Target, a primase alpha helix C-terminal domain-containing protein from Leuconostoc: MASNVATKGNKQNKRVPKYSIQQRWQMILDGFTEGERNNQVVSLAGYLLKVDVKANVAYEIIQKINNESSVPLPESEINTIFRSVYNTEKRRRLGGGL

Starting minibinder: NKKIKDLKKIFQKALREGLEKFEELLDGASSSSSSEVIELYIKIQKSFRESYEKLKKFASSSGISPEVEKLLNKYEILEIIMDAKFEKFLKNQ

Predicted structure:
Amino acid sequence: MASNVATKGNKQNKRVPKYSIQQRWQMILDGFTEGERNNQVVSLAGYLLKVDVKANVAYEIIQKINNESSVPLPESEINTIFRSVYNTEKRRRLGGGL
Amino acid sequence: NKKIKDLKKIFQKALREGLEKFEELLDGASSSSSSEVIELYIKIQKSFRESYEKLKKFASSSGISPEVEKLLNKYEILEIIMDAKFEKFLKNQ
């Protein structure tokens, strides 16, 4: 079973970005990978918002990359993920260093 | 076709490597001079624009295909990201 270090794929991967700079560019160039799509969307959307890409533009970028992927996520799932990431980033900026 | 695939491969490789350098320089900006960052941005931006214009010219003479359109979209996305990061760097000066 998962321990705190590696196994808890249970919760820890979702909190800490796991993708390198090279992997991020790979997502943009090649689309999302089956089996990692949710994590990739969370990571890329969070990145775009953190570097101050406007939310409507970031959403369009995510949709374009998703639509070019071999197995796209449904739009409703993209919307749910993006709303969550947007709200998290908004709270981060309002909370400062909390 | 093969010409488009070769063009895509060459442009994507060069742009990815340039963007990775740019991101690494920005992440270490406190240890790098602002002029170094600005100079690299200008160089990369110019390279992006030149490659994008070559691809648009190819598309105009050969007709736009879905593959060419996708590649043009990738260039636009990468330029948006690069410009956003540079603007954030300038704000933090």
């Amino acid at each position: 079973m998962a321990s705190n270090v590696a196994t808890k794929g249970n919760k820890q991967n979702k909190r800490v970005p796991k993708y390198s700079i090279q992997q991020r560019w790979q997502m943009i160039l090649d689309g999302f990978t089956e089996g990692e799509r949710n994590n990739q969307v969370v990571s890329l959307a969070g990145y775009l918002l953190k570097v101050d890409v406007k939310a409507n533009v970031a959403y369009e970028i995510i949709q374009k990359i998703n639509n070019e992927s071999s197995v796209p996520l449904p739009e409703s799932e993209i919307n749910t993920i993006f709303r969550s990431v947007y709200n998290t980033e908004k709270r981060r900026r309002l909370g400062g260093g909390l | 076709n093969k010409k488009i695939k070769d063009l895509k491969k060459i442009f994507q490789k060069a742009l990815r490597e340039g963007l990775e350098k740019f991101e690494e320089l920005l992440d270490g900006a406190s240890s790098s001079s602002s002029s170094e960052v600005i100079e690299l941005y200008i160089k990369i931006q110019k390279s992006f624009r030149e490659s994008y214009e070559k691809l648009k010219k190819f598309a105009s003479s050969s007709g736009i295909s879905p593959e060419v359109e996708k590649l043009l979209n990738k260039y636009e996305i990468l330029e948006i990201i690069m410009d956003a990061k540079f603007e954030k760097f300038l704000k933090n000066q």

The site is mostly helical. Its nonpolar side chains include target I21, W25, I28, L29, Y47, L48, V51 and I61, accompanied by charged R24, D52 and E68. The binder meets it with helices 1 and 3. All structures and binding changes here are computed, not measured. Each mutant is compared with the baseline, the best design so far.

## Mutant 1: I81L

Problem: Binder I81, in helix 3, rests against target Y47 and L48. Does I81L hurt binding?

Solution: Yes, predicted binding falls. Leucine touches target W25 and Y47 but loses L48. The two side chains are equally greasy, so shape probably matters here.

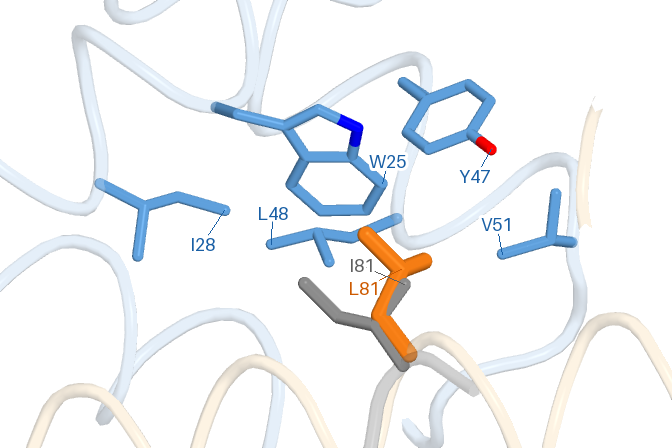
I81L near target W25, Y47 and L48, with the old side chain gray, the new one orange and target residues blue. These views use one predicted model apiece and draw its polar contacts as dashes; a bond that most other predictions lack is treated as absent in the text.

## Mutant 2: L19F and K91E

Problem: Binder L19, in helix 1, touches target W25, while K91, in helix 3, grazes target D52. Would L19F with K91E loosen the grip?

Solution: No, the modelled grip stays about the same. Binder F19 and E20 lose contact with W25, and E91 puts a negative charge beside D52. These apparent drawbacks do not explain the level result.

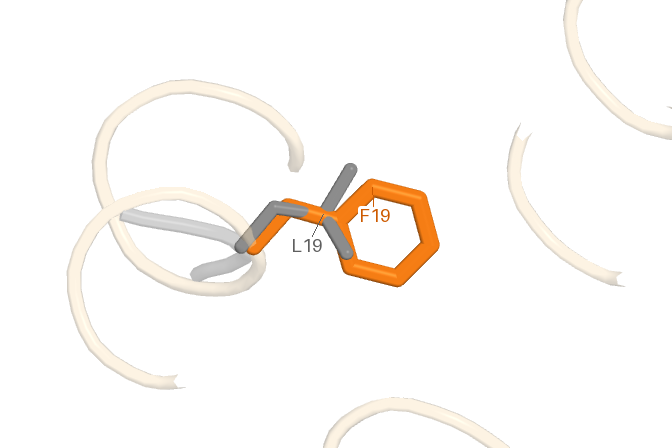
L19F, with the old binder overlaid on the new pose and no target residue close enough to draw.

## Mutant 3: L19A

Problem: Binder L19 still leans on target W25. How does binding shift, if at all, with L19A?

Solution: It is predicted to shift upward, and L19A joins the baseline. Alanine keeps touching W25, binder F11 and L15 reach target L29 and W25 respectively, and binder E24 hydrogen-bonds to target Q22. The small side chain may let helix 1 settle closer.

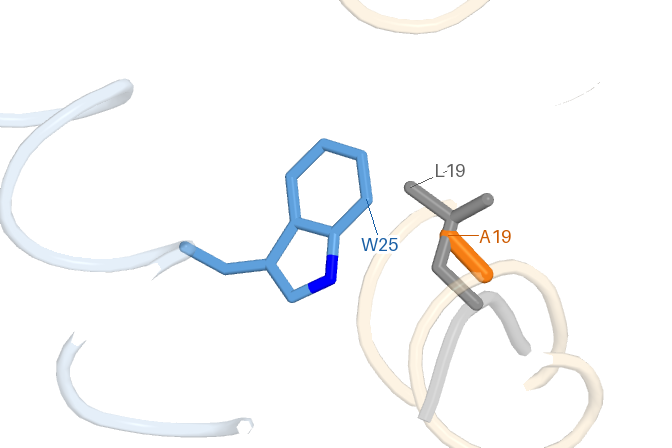
L19A beside target W25.

## Mutant 4: K74E and I77S

Problem: In helix 3, binder K74 touches target I28 and L29, hydrogen-bonds to the I28 backbone and pairs with E68. Binder I77 contacts target I61 and I65. Does K74E with I77S bind more tightly or more loosely?

Solution: Far more loosely, by prediction, and no reliable pose emerges. Reversing the charge near E68 and removing nonpolar bulk could each be costly.

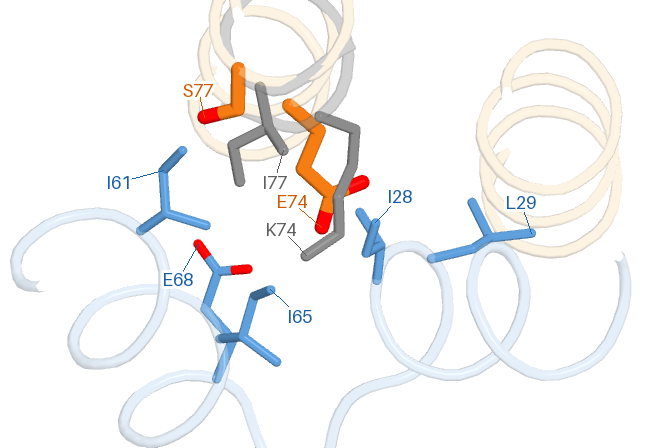
K74E and I77S overlaid on the earlier pose, near target I28, L29, I61, I65 and E68.

## Mutant 5: L78F and K85E

Problem: In helix 3, binder L78 touches target W25, and K85 touches target V51. True or false: L78F with K85E boosts affinity.

Solution: True, predicted affinity rises, and both are carried forward. F78 stays against W25, while E85 touches and hydrogen-bonds to target Y47. Either the aromatic packing or the new bond could be responsible.

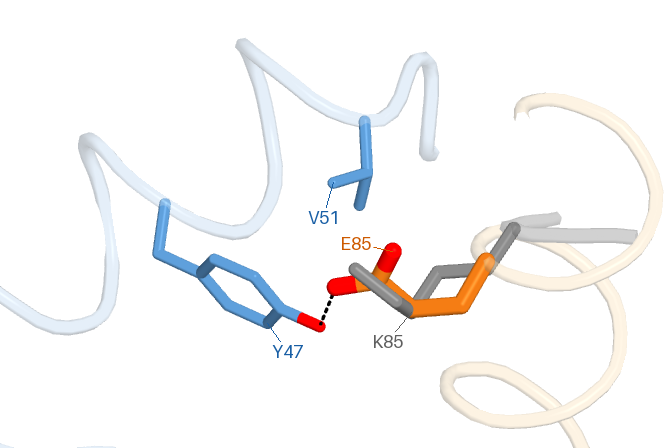
K85E with target Y47 and V51.

## Mutant 6: F78L and I81Y

Problem: Binder F78 meets target W25, and I81 meets target W25, Y47 and L48. Would F78L with I81Y make the binder better?

Solution: Probably not; it is computed to be worse. L78 touches target W25 and I28. Y81 reaches I28 and hydrogen-bonds to target R24 but loses L48, as leucine did. Binder K74 also loses its salt bridge to target E68. Tyrosine may fit poorly, though F78L could share the blame.

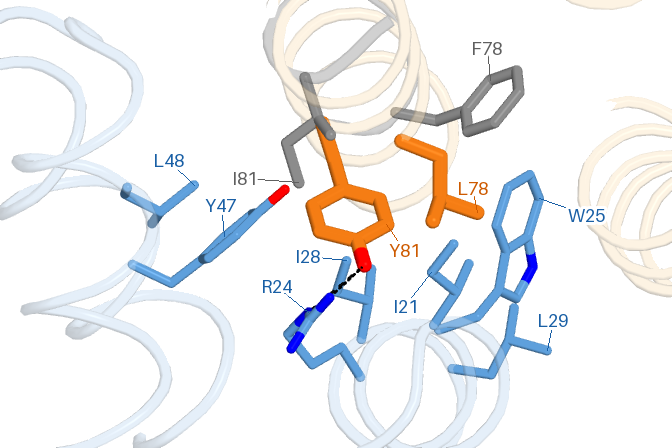
I81Y and F78L among target R24, W25, I28, Y47 and L48.

## Mutant 7: I81H and E85Q

Problem: Binder I81 nestles among target W25, Y47 and L48, and E85 hydrogen-bonds to Y47. Does I81H with E85Q hurt binding?

Solution: Yes, predicted binding drops sharply, leaving no trustworthy pose. A polar histidine ring probably suits this nonpolar patch badly, but E85Q may contribute.

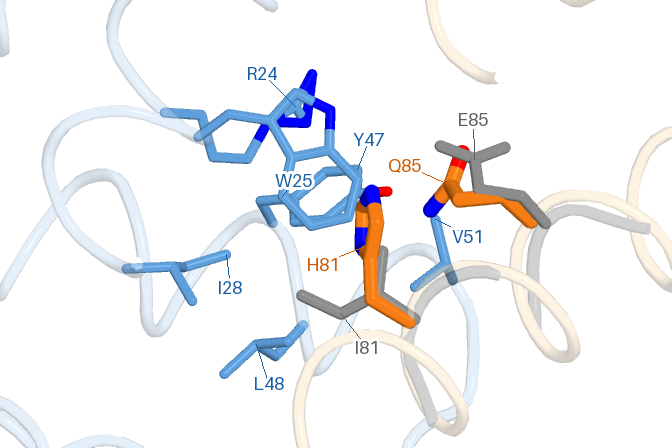
I81H and E85Q overlaid on the earlier pose, near target W25, Y47, L48 and V51.

## Mutant 8: K70H and F78V

Problem: Binder K70, in helix 3, lies against target E68, and F78 against target W25. Would K70H with F78V loosen the grip?

Solution: Yes, the modelled grip loosens greatly. Both new residues keep those partners, and binder I77 loses target I65, which hardly explains so large a fall. Valine is smaller and less comfortable in a helix, but its effect cannot be separated from histidine's.

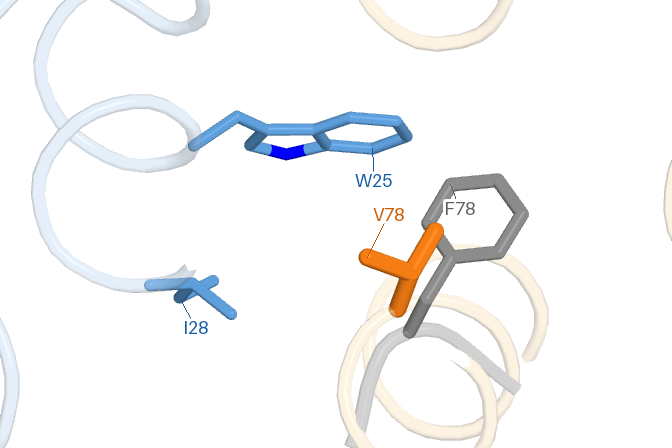
F78V near target W25 and I28.

## Mutant 9: E85L and K91R

Problem: Binder E85 hydrogen-bonds to target Y47, and K91 just brushes target D52. How does binding shift with E85L and K91R?

Solution: It shifts upward in the prediction, and both enter the baseline. L85 gives up Y47 to sit against target V51, and R91 forms a salt bridge with D52. Binder Q12 and E20 also gain contacts. Matching grease to grease and opposite charges could both help.

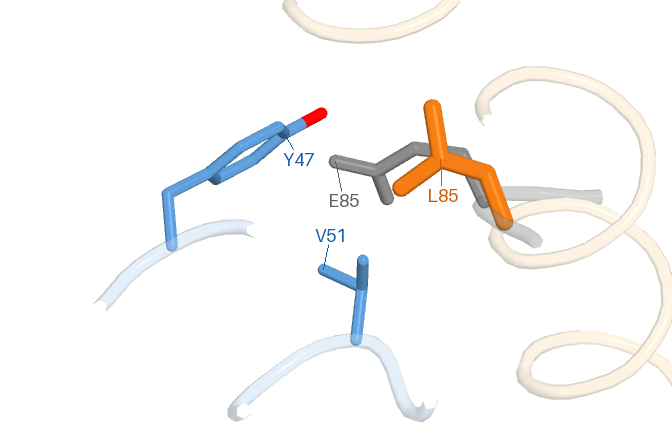
E85L with target Y47 and V51.

## Mutant 10: Q12K

Problem: Binder Q12, in helix 1, touches target L29. Does Q12K bind more tightly or more loosely?

Solution: Neither; it is expected to bind about as well. Lysine keeps the L29 contact, hydrogen-bonds to that residue's backbone and pairs with target D30. Such bonds may gain little over bonds to water.

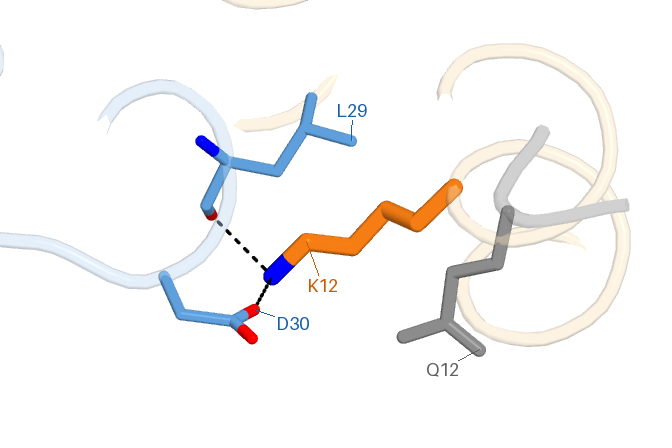
Q12K beside target L29 and D30.

## Mutant 11: Q12S

Problem: Binder Q12 remains against target L29. True or false: Q12S boosts affinity.

Solution: False; predicted affinity stays about level. Serine scarcely reaches L29, and binder K74 loses its hydrogen bond to the target I28 backbone. With long and short side chains faring alike, position 12 seems to contribute little.

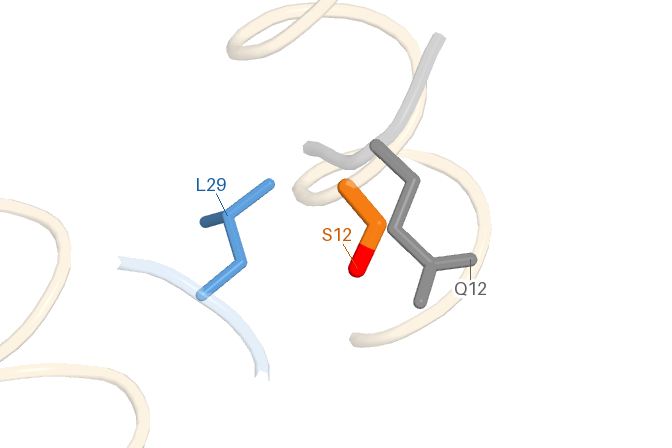
Q12S beside target L29.

## Mutant 12: K70Q

Problem: Binder K70 touches target E68. Would K70Q make the binder better?

Solution: Probably, yes: predicted binding improves, and K70Q is kept. Glutamine still touches E68, and binder R16 gains a hydrogen bond to target Q26. Lysine formed no salt bridge here, so its charge may be dispensable, but the reason for the gain is unclear.

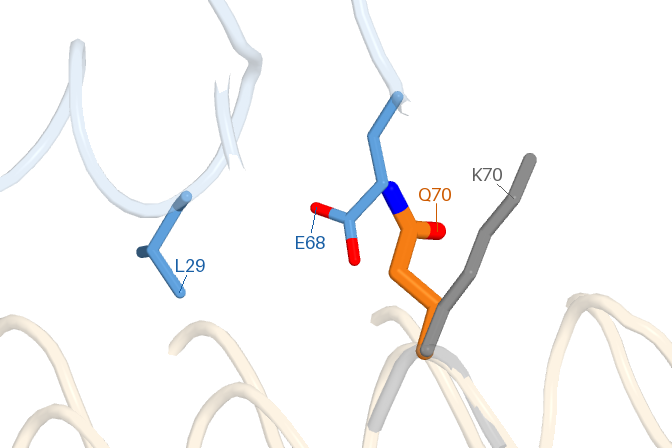
K70Q near target L29 and E68.

## Mutant 13: F22M and L26I

Problem: Binder F22 and L26, in helix 1, make no lasting target contact. Does F22M with L26I hurt binding?

Solution: Yes, computed binding weakens. Neither replacement engages the target, so the cause may lie in the binder's internal packing.

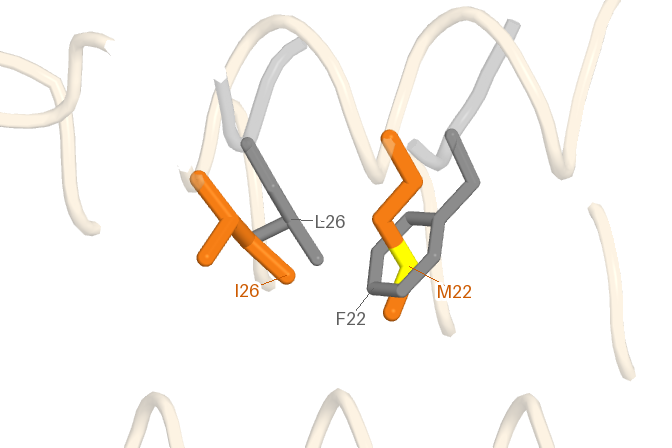
F22M and L26I, with no target residue close enough to draw.

## Mutant 14: S51N and L85E

Problem: Binder S51, in helix 2, has no stable target partner, while L85 touches target V51. Would S51N with L85E loosen the grip?

Solution: Yes, the predicted grip loosens. Binder N51 stays off the interface, E85 trades target V51 for its old bond to Y47, and binder Q12 and E20 lose their contacts. This mirrors mutant 9 and suggests leucine suits position 85 better, although neither mutant isolates it.

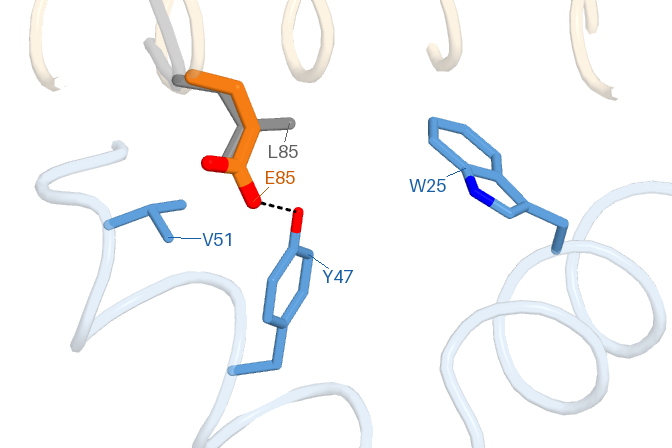
L85E near target W25, Y47 and V51.

## Mutant 15: E23T and E69Q

Problem: Binder E23, in helix 1, touches target I21, pairs with R24 and hydrogen-bonds to W25 and Y47. Binder E69, in helix 3, has no regular target contact. How does binding shift with E23T and E69Q?

Solution: The prediction shifts downward. T23 keeps I21 and W25 but loses R24 and Y47, and Q69 remains unengaged. Threonine probably lacks the reach and charge needed, though E69Q may also matter.

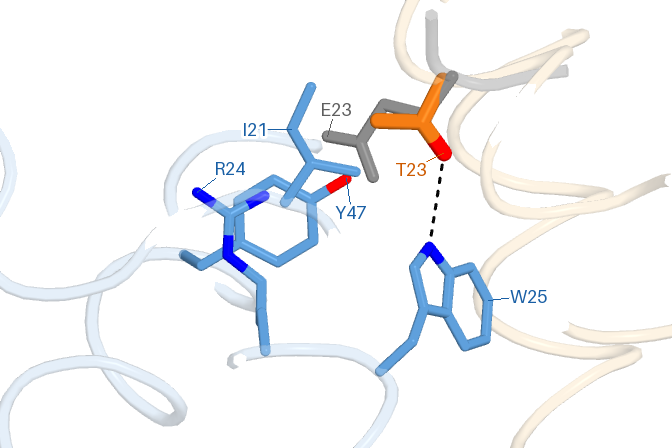
E23T among target I21, R24, W25 and Y47.

## Mutant 16: F22M

Problem: Binder F22 has no consistent contact with the target. Does F22M alone bind more tightly or more loosely?

Solution: More loosely, by prediction. M22 does not engage the target either, yet binder F78 loses target I28 and L29. The ring at position 22 may brace the fold that holds helix 3 in place.

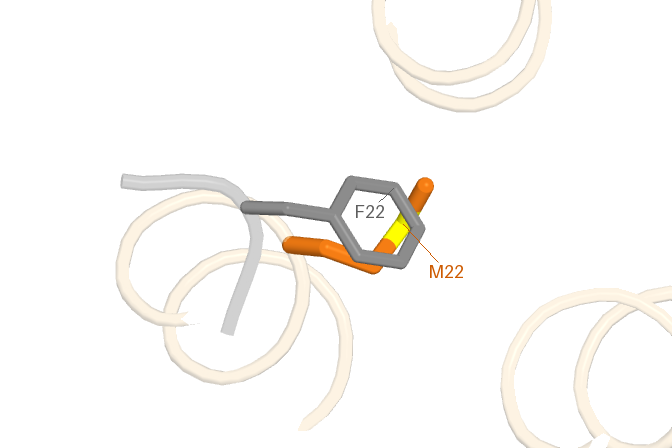
F22M, with no target residue near enough to show.

## What this target wants

The best design is mutant 12, which carries L19A, K70Q, L78F, K85L and K91R and is predicted to bind far better than the start.

Final sequence: NKKIKDLKKIFQKALREGAEKFEELLDGASSSSSSEVIELYIKIQKSFRESYEKLKKFASSSGISPEVEQLLNKYEIFEIIMDALFEKFLRNQ

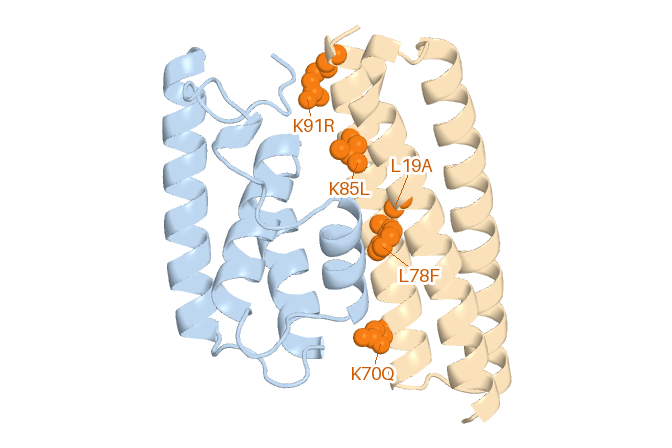
The final complex, with the target pale blue, the binder pale orange and side chains that differ from the start as orange spheres.

The predictions favor a nonpolar face on binder helix 3: I77 against target I61, F78 across W25, I28 and L29, I81 among W25, Y47 and L48, and L85 on V51. Around it they favor complementary charges, with binder E23 at target R24, K74 at E68 and R91 at D52. Apart from I81, these preferences rest on paired substitutions and are less certain.

Single substitutions favor small alanine at binder position 19, neutral glutamine at 70 and a retained phenylalanine at 22, while position 12 tolerates varied polar residues. The predictions discourage reshaping I81, shrinking I77 or F78, shortening E23 and reversing the charge of K74.